# Shaping a nanobody against ribosomal protein eS24

How can a binder grip a surface where greasy side chains lie among charged ones? This site on the small ribosomal subunit protein eS24, from Thermoprotei, mixes leucine, isoleucine and alanine with glutamate, lysine and arginine across helices and loops. Covering the nonpolar groups is favorable, but any polar group stripped of water needs a new partner.

All structures and binding effects described here are computed predictions, and none has been measured.

Target sequence: MSEEYELELIQDVKNSLIGRRELKVLIHHLGKGTPARYELRRKISDMLKVPLETVYVRLIKTDYGTGRSIAKIHIYDNAERALSIEPAHIIKRNTPKESGENEQST

Starting nanobody: EVQLVESGGGLVQPGRSLTLSCAASGSISDDTLMGWYRQAPGKQRELVAAIIFEVTVYADSVKGRFTISRDNAKNSIYLQMNSLRPEDTALYYCARIERGYPPYRYWGQGTQVTVSS

Residues are numbered sequentially along each chain, not by an antibody scheme. Each trial changes the binder and is compared with the parent sequence, meaning the best design so far. The binder's three variable loops are called CDR1, CDR2 and CDR3.

## F53L and E54T

What happens when CDR2 takes both F53L and E54T? Predicted binding stays about the same, and the parent sequence is kept. Leucine retains the phenylalanine's contacts with target A88 and K92 and adds I91. Binder E54 has no stable partner, and its replacement only grazes target T95.

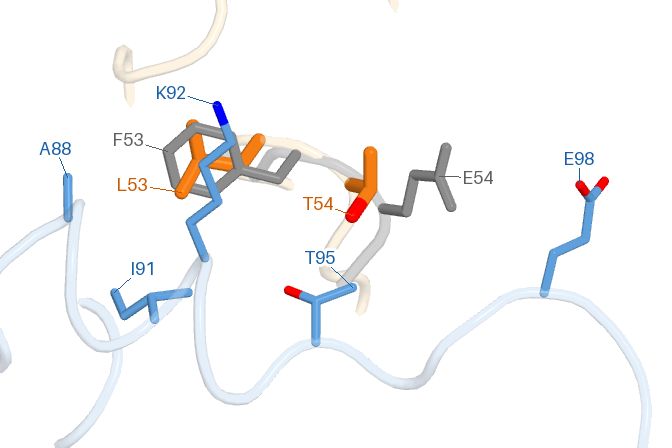
F53L and E54T beside target A88, I91, K92 and T95, with old side chains gray, new ones orange and target residues blue. Dashes in these pictures mark polar contacts in a single prediction; a bond that most other predictions lack is treated as absent in the text.

## L33R

How does L33R, which puts a positive charge in CDR1, affect binding? It brings a predicted gain and becomes part of the parent sequence. Leucine simply rests against target L83. Arginine lies against L83 and S84 and also hydrogen-bonds to the target backbone at L83 and E86. Carbonyls near a helix end often lack partners, so arginine's hydrogen-bond donors plausibly suit this spot.

The pose also shifts. Binder A50 meets target L83, and binder I52 reaches target A88 and I91. Meanwhile, binder V57 leaves target E53, and binder R99 gives up its contact with target S84 and its bond to the E86 backbone.

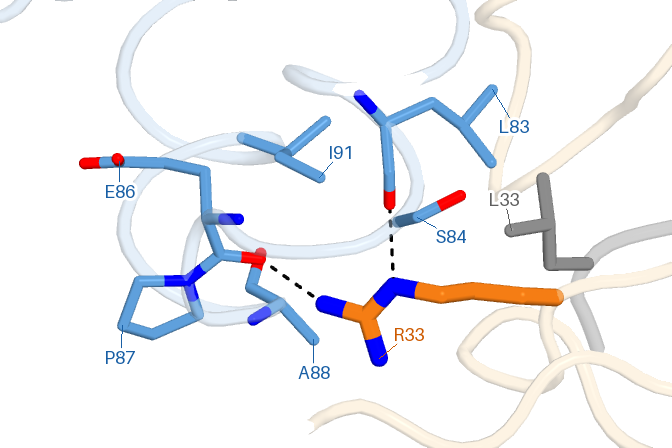
L33R among target L83, S84, E86 and their neighbors.

## D31M

What follows from D31M, exchanging a CDR1 acid for a longer, nonpolar chain? The result is a large predicted loss. Aspartate only brushes target A88, yet with methionine the binder cannot be placed reliably. That faint original contact does not explain the effect.

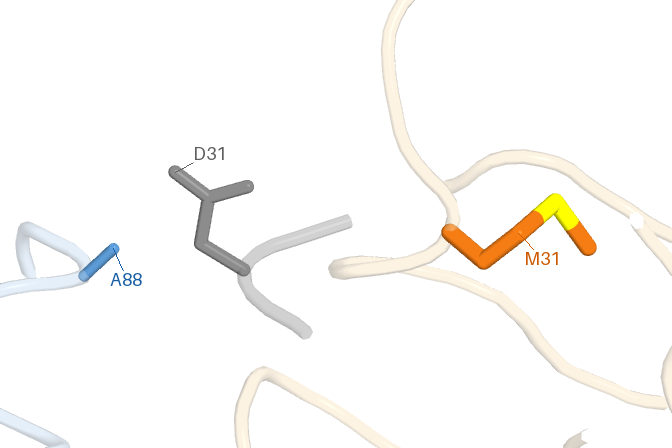
D31M near target A88, with the variant laid onto the earlier design's pose.

## E54R and Y101W

How does the binder fare with E54R in CDR2 and Y101W in CDR3? The pair is predicted to strengthen binding, and both changes join R33 in the parent sequence. Where glutamate has no lasting contact, arginine lies against target E98, a residue of opposite charge. Tyrosine contacts target I18 and I85, whereas the broader tryptophan covers E80, R81, S84 and I85.

Binder G100 gains a backbone hydrogen bond with target S84, although binder R33 loses its contact there and binder R105 loses its salt bridge to target E80. This trial alone cannot divide the credit between the changes.

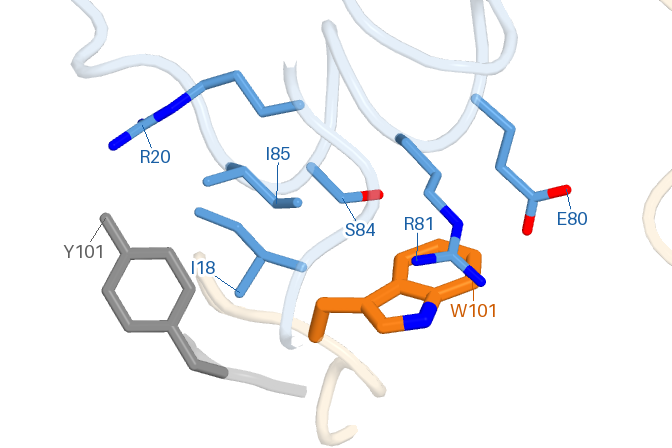
Y101W with target I18, E80, R81, S84 and I85.

## F53L and V57L

What do two CDR2 leucines, F53L and V57L, do together? This variant scores below the parent sequence. Both positions keep their target partners: A88, I91 and K92 for position 53, and A79, E80 and L83 for position 57. However, binder R33 and A50 stop pressing against target L83, even as binder V55 reaches it and binder D31 meets target A88. The fit around L83 may be disturbed, though neither change can be singled out.

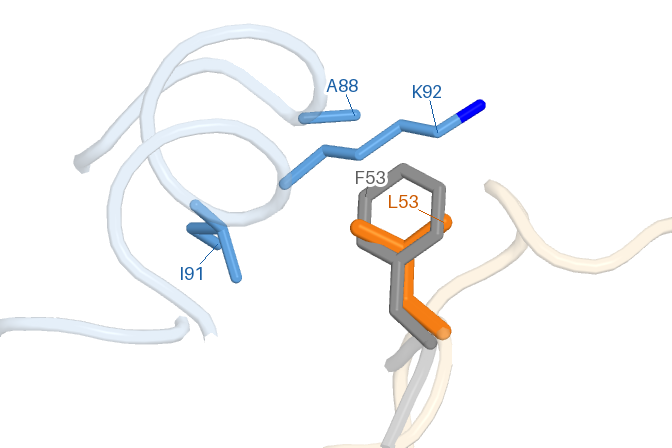
F53L against target A88, I91 and K92.

## F53T

What is the effect of F53T, a small polar residue in place of the CDR2 ring? It is expected to reduce affinity sharply. Phenylalanine spans target A88, I91 and K92, while the threonine variant has no dependable binding pose. Threonine is probably too short and polar to cover this patch, where even lysine offers a stretch of hydrocarbon.

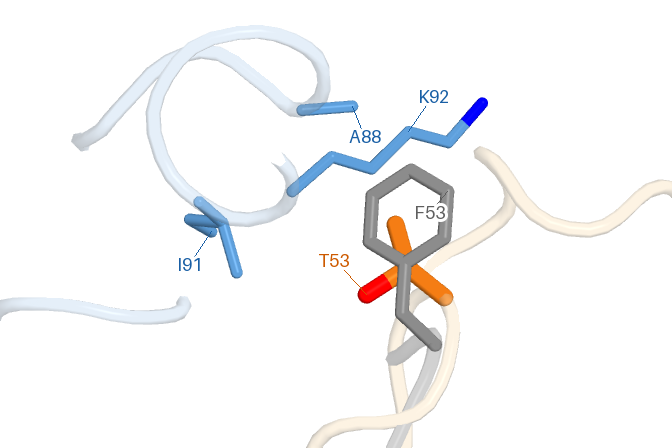
F53T with target A88, I91 and K92.

## V55I

Does one extra carbon in CDR2, through V55I, matter? It is predicted to weaken binding greatly. Valine sits against target I91, but isoleucine contacts T95 instead. Trading a hydrophobic partner for a more polar one may contribute, though it hardly accounts for so large an effect.

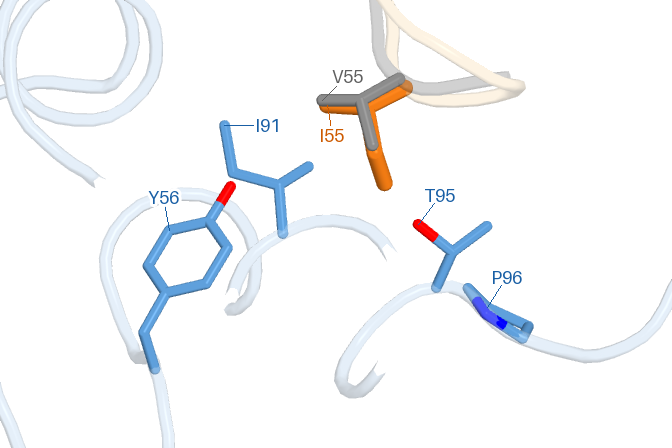
V55I near target Y56, I91, T95 and P96.

## G100S

How does CDR3 respond when G100S adds a small side chain? A large predicted loss follows. Glycine makes a backbone-to-backbone hydrogen bond with target S84, whereas serine holds no stable contact. Next door, binder W101 comes away from target E80, S84 and I85. Glycine may allow a close approach or a backbone bend on which the tryptophan depends.

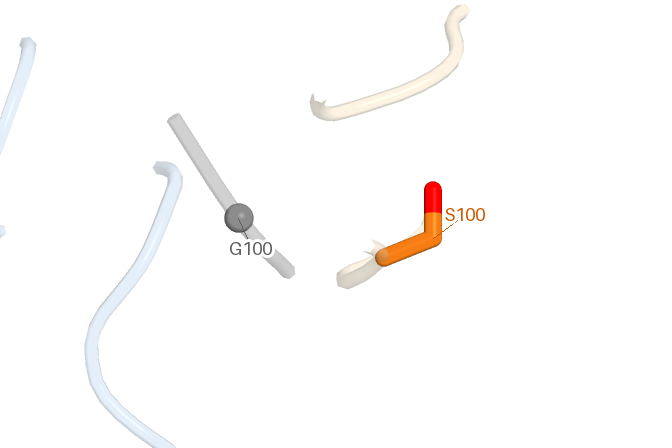
G100S, with the old binder laid onto the new pose and no target residue close enough to be drawn.

## R33G

What comes of removing a CDR1 side chain with R33G? The variant scores far below the parent sequence. Glycine can supply neither arginine's hydrogen bonds to the target backbone at L83 and E86 nor its packing against L83, and no reliable pose emerges. This suggests that the arginine anchors the interface.

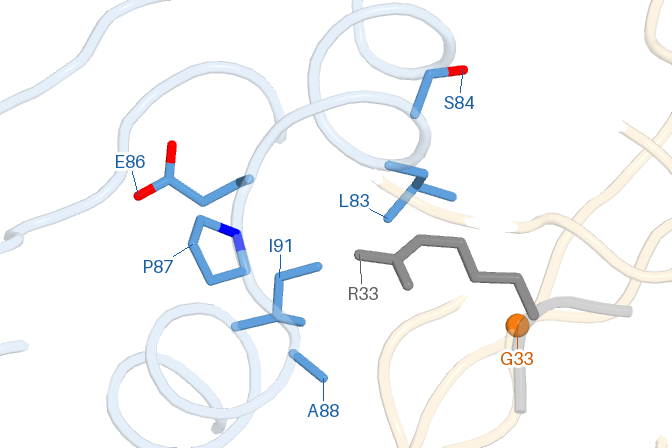
R33G beside target L83, S84, E86 and P87.

## G100L

What if CDR3 receives a hydrophobic side chain through G100L? The change is predicted to diminish binding severely. In the parent sequence, glycine bonds to the backbone of target S84; with leucine, the binder's placement becomes uncertain. Since serine also fares badly, having a side chain at all seems to matter more than its polarity.

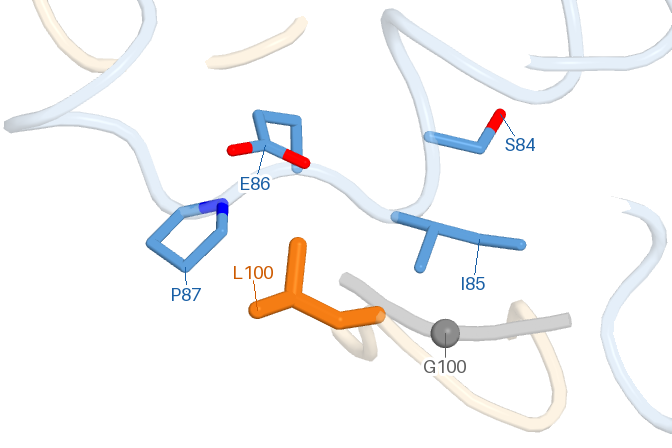
G100L alongside target S84, I85, E86 and P87.

## A50P and R54L

Where do A50P and R54L, both in CDR2, leave the design? Together they give a large predicted loss. Alanine nestles against target L83, which proline only skims, and leucine finds no steady replacement for arginine's contact with target E98. Binder R33 and I52 also lose their packing against target L83, and binder V55 leaves target I91. Proline might distort the backbone, but its effect is not isolated here.

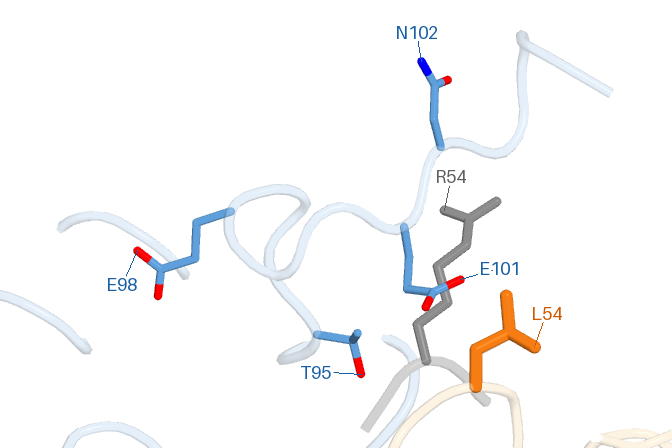
R54L near target T95, E98, E101 and N102.

## F53M

How does a flexible chain compare with a ring in the CDR2 change F53M? Methionine is expected to reduce affinity greatly. It preserves the contacts with target A88 and K92 but misses I91. Hydrophobicity alone appears insufficient, and phenylalanine's broad, rigid shape may fit the patch better.

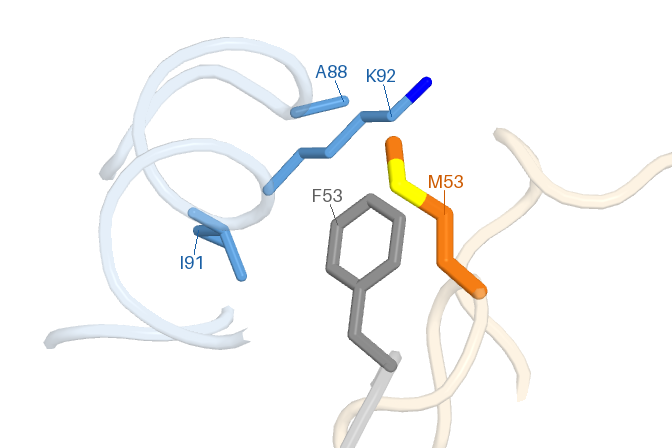
F53M facing target A88, I91 and K92.

## R33W

What does an aromatic side chain in CDR1, introduced by R33W, do? It is predicted to weaken binding drastically. Arginine's bonds to the target backbone at L83 and E86 give way to a complex with no trustworthy pose. Bulk apparently cannot substitute for a slender chain ending in several hydrogen-bond donors.

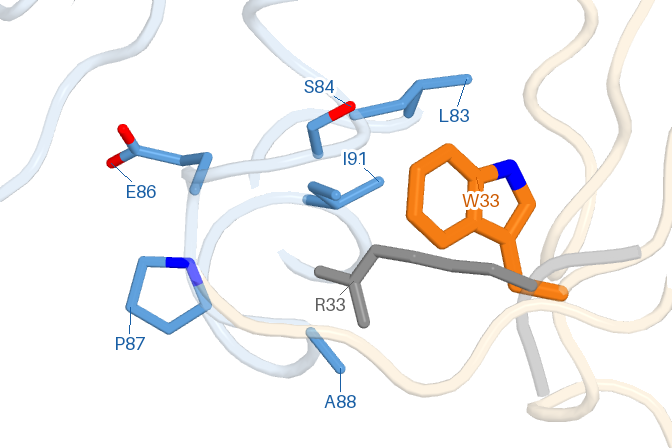
R33W among target L83, S84, E86 and A88.

## R54Q

Does it matter if R54Q makes this CDR2 position neutral but still polar? Predicted binding is essentially unchanged, and arginine stays in the parent sequence. Glutamine gives up the contact with target E98 and lightly touches T95 and P96. Neither the charge nor that contact seems essential, which points indirectly to Y101W as the main source of the earlier paired gain.

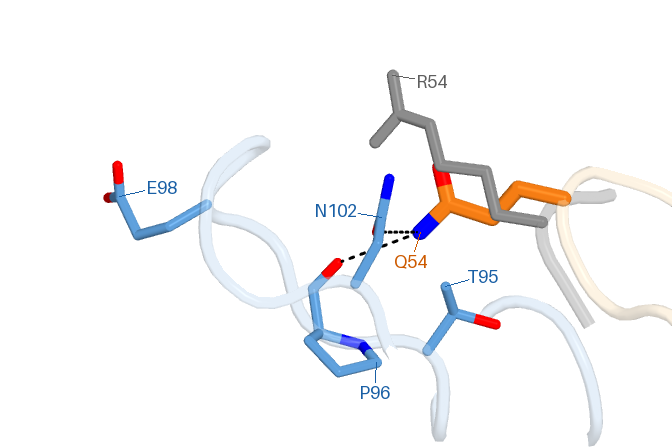
R54Q with target T95, P96, E98 and N102.

## R54I

And if R54I makes the same position nonpolar? This variant scores below the parent sequence. Isoleucine settles against target T95 instead of E98, and binder F53 moves from target A88 to T95. Binder D31 gains contact with target A88 and a salt bridge to K92, so new contacts need not mean a better design. A branched, greasy residue may unsettle the neighboring ring.

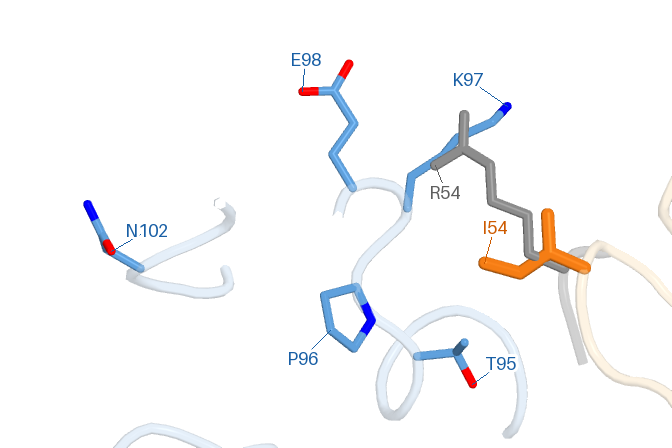
R54I near target T95, P96, K97 and E98.

## F53L and R99G

What results from pairing F53L in CDR2 with R99G in CDR3? The combination is predicted to diminish binding. Leucine holds target I91 and K92 but drops A88. Binder R99 bonds to the backbone of target I85 and lies along I85 and P87, while glycine merely grazes S84.

Binder W101 also trades target E80, R81 and S84 for L17. New contacts from binder D31 to target A88 and binder R33 to target S84 apparently do not compensate. Either change could contribute.

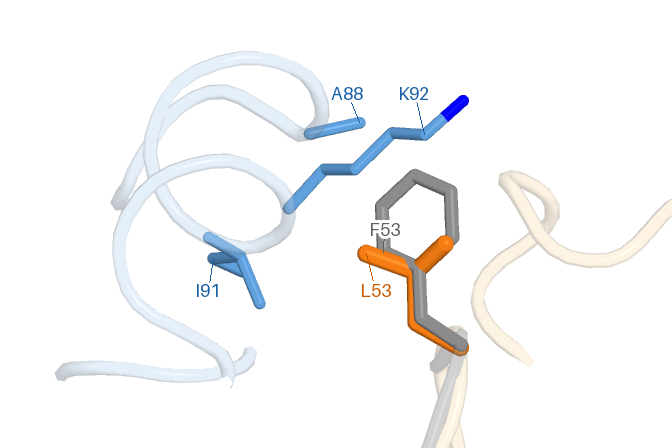
F53L next to target A88, I91 and K92.

## R99M and P103T

How do the CDR3 changes R99M and P103T play out? They produce a large predicted loss. Methionine still contacts target I85 but lacks arginine's hydrogen bond to its backbone. Threonine meets target S84 more fully than proline does, yet binder W101 loses target E80 and S84. The missing bond, a loop loosened without proline, or both may displace the tryptophan.

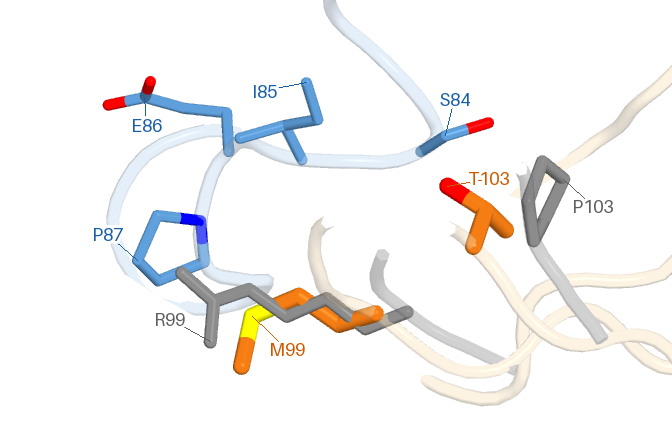
R99M and P103T with target S84, I85, E86 and P87.

## R33L and W101Y

What happens when R33L and W101Y restore two starting residues? The design scores far below the parent sequence. Leucine touches target L83 without arginine's backbone bonds. Tyrosine leaves the tryptophan's patch for target L17 and I18, bonding to the L17 backbone.

Framework Y37 of the binder gains packing and a hydrogen bond with target E80, and binder R99 meets target S84. However, binder A50 loses target L83, and binder I52 loses target A88 and I91. R54, the only remaining change from the start, cannot sustain the predicted gain alone.

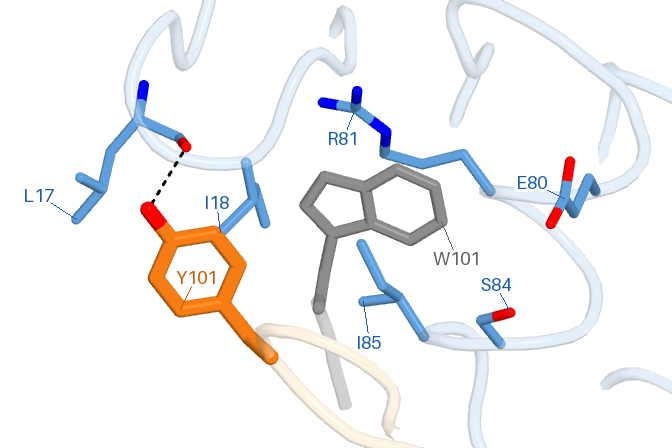
W101Y with target L17, I18, E80, R81, S84 and I85.

## The final design: L33R, E54R and Y101W

The best design carries these three changes and scores far above the starting nanobody. Its interface is predicted with moderate confidence.

Final sequence: EVQLVESGGGLVQPGRSLTLSCAASGSISDDTRMGWYRQAPGKQRELVAAIIFRVTVYADSVKGRFTISRDNAKNSIYLQMNSLRPEDTALYYCARIERGWPPYRYWGQGTQVTVSS

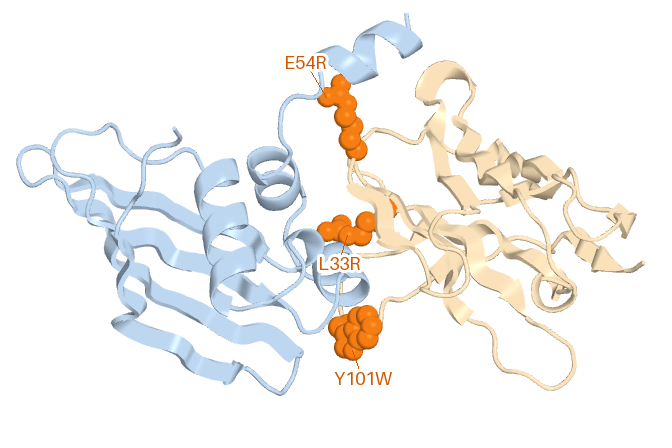
The whole final complex, with the target pale blue, the binder pale orange and the side chains from L33R, E54R and Y101W as orange spheres.

## What this target wants from a binder

The predictions favor hydrogen bonds to the target backbone from L83 to E86, surrounded by closely fitted packing. Arginine at binder position 33 has the clearest support. In CDR3, the preference is for glycine at 100 and a broad tryptophan at 101, covering target E80, R81, S84 and I85. Binder R99 adds another bond to the backbone, though it is only tested in paired changes.

In CDR2, the predictions favor phenylalanine at 53 over target A88, I91 and K92, and valine at 55 against target I91. Binder A50, I52 and V57 provide a nonpolar surface around target L83. Binder position 54 is more forgiving, accepting glutamine as readily as arginine, though isoleucine is disfavored.

The changes to avoid, according to these predictions, are removing the binder's hydrogen-bond donors at 33, adding a side chain at 100, enlarging V55, putting methionine at 31, and replacing F53 with threonine or methionine.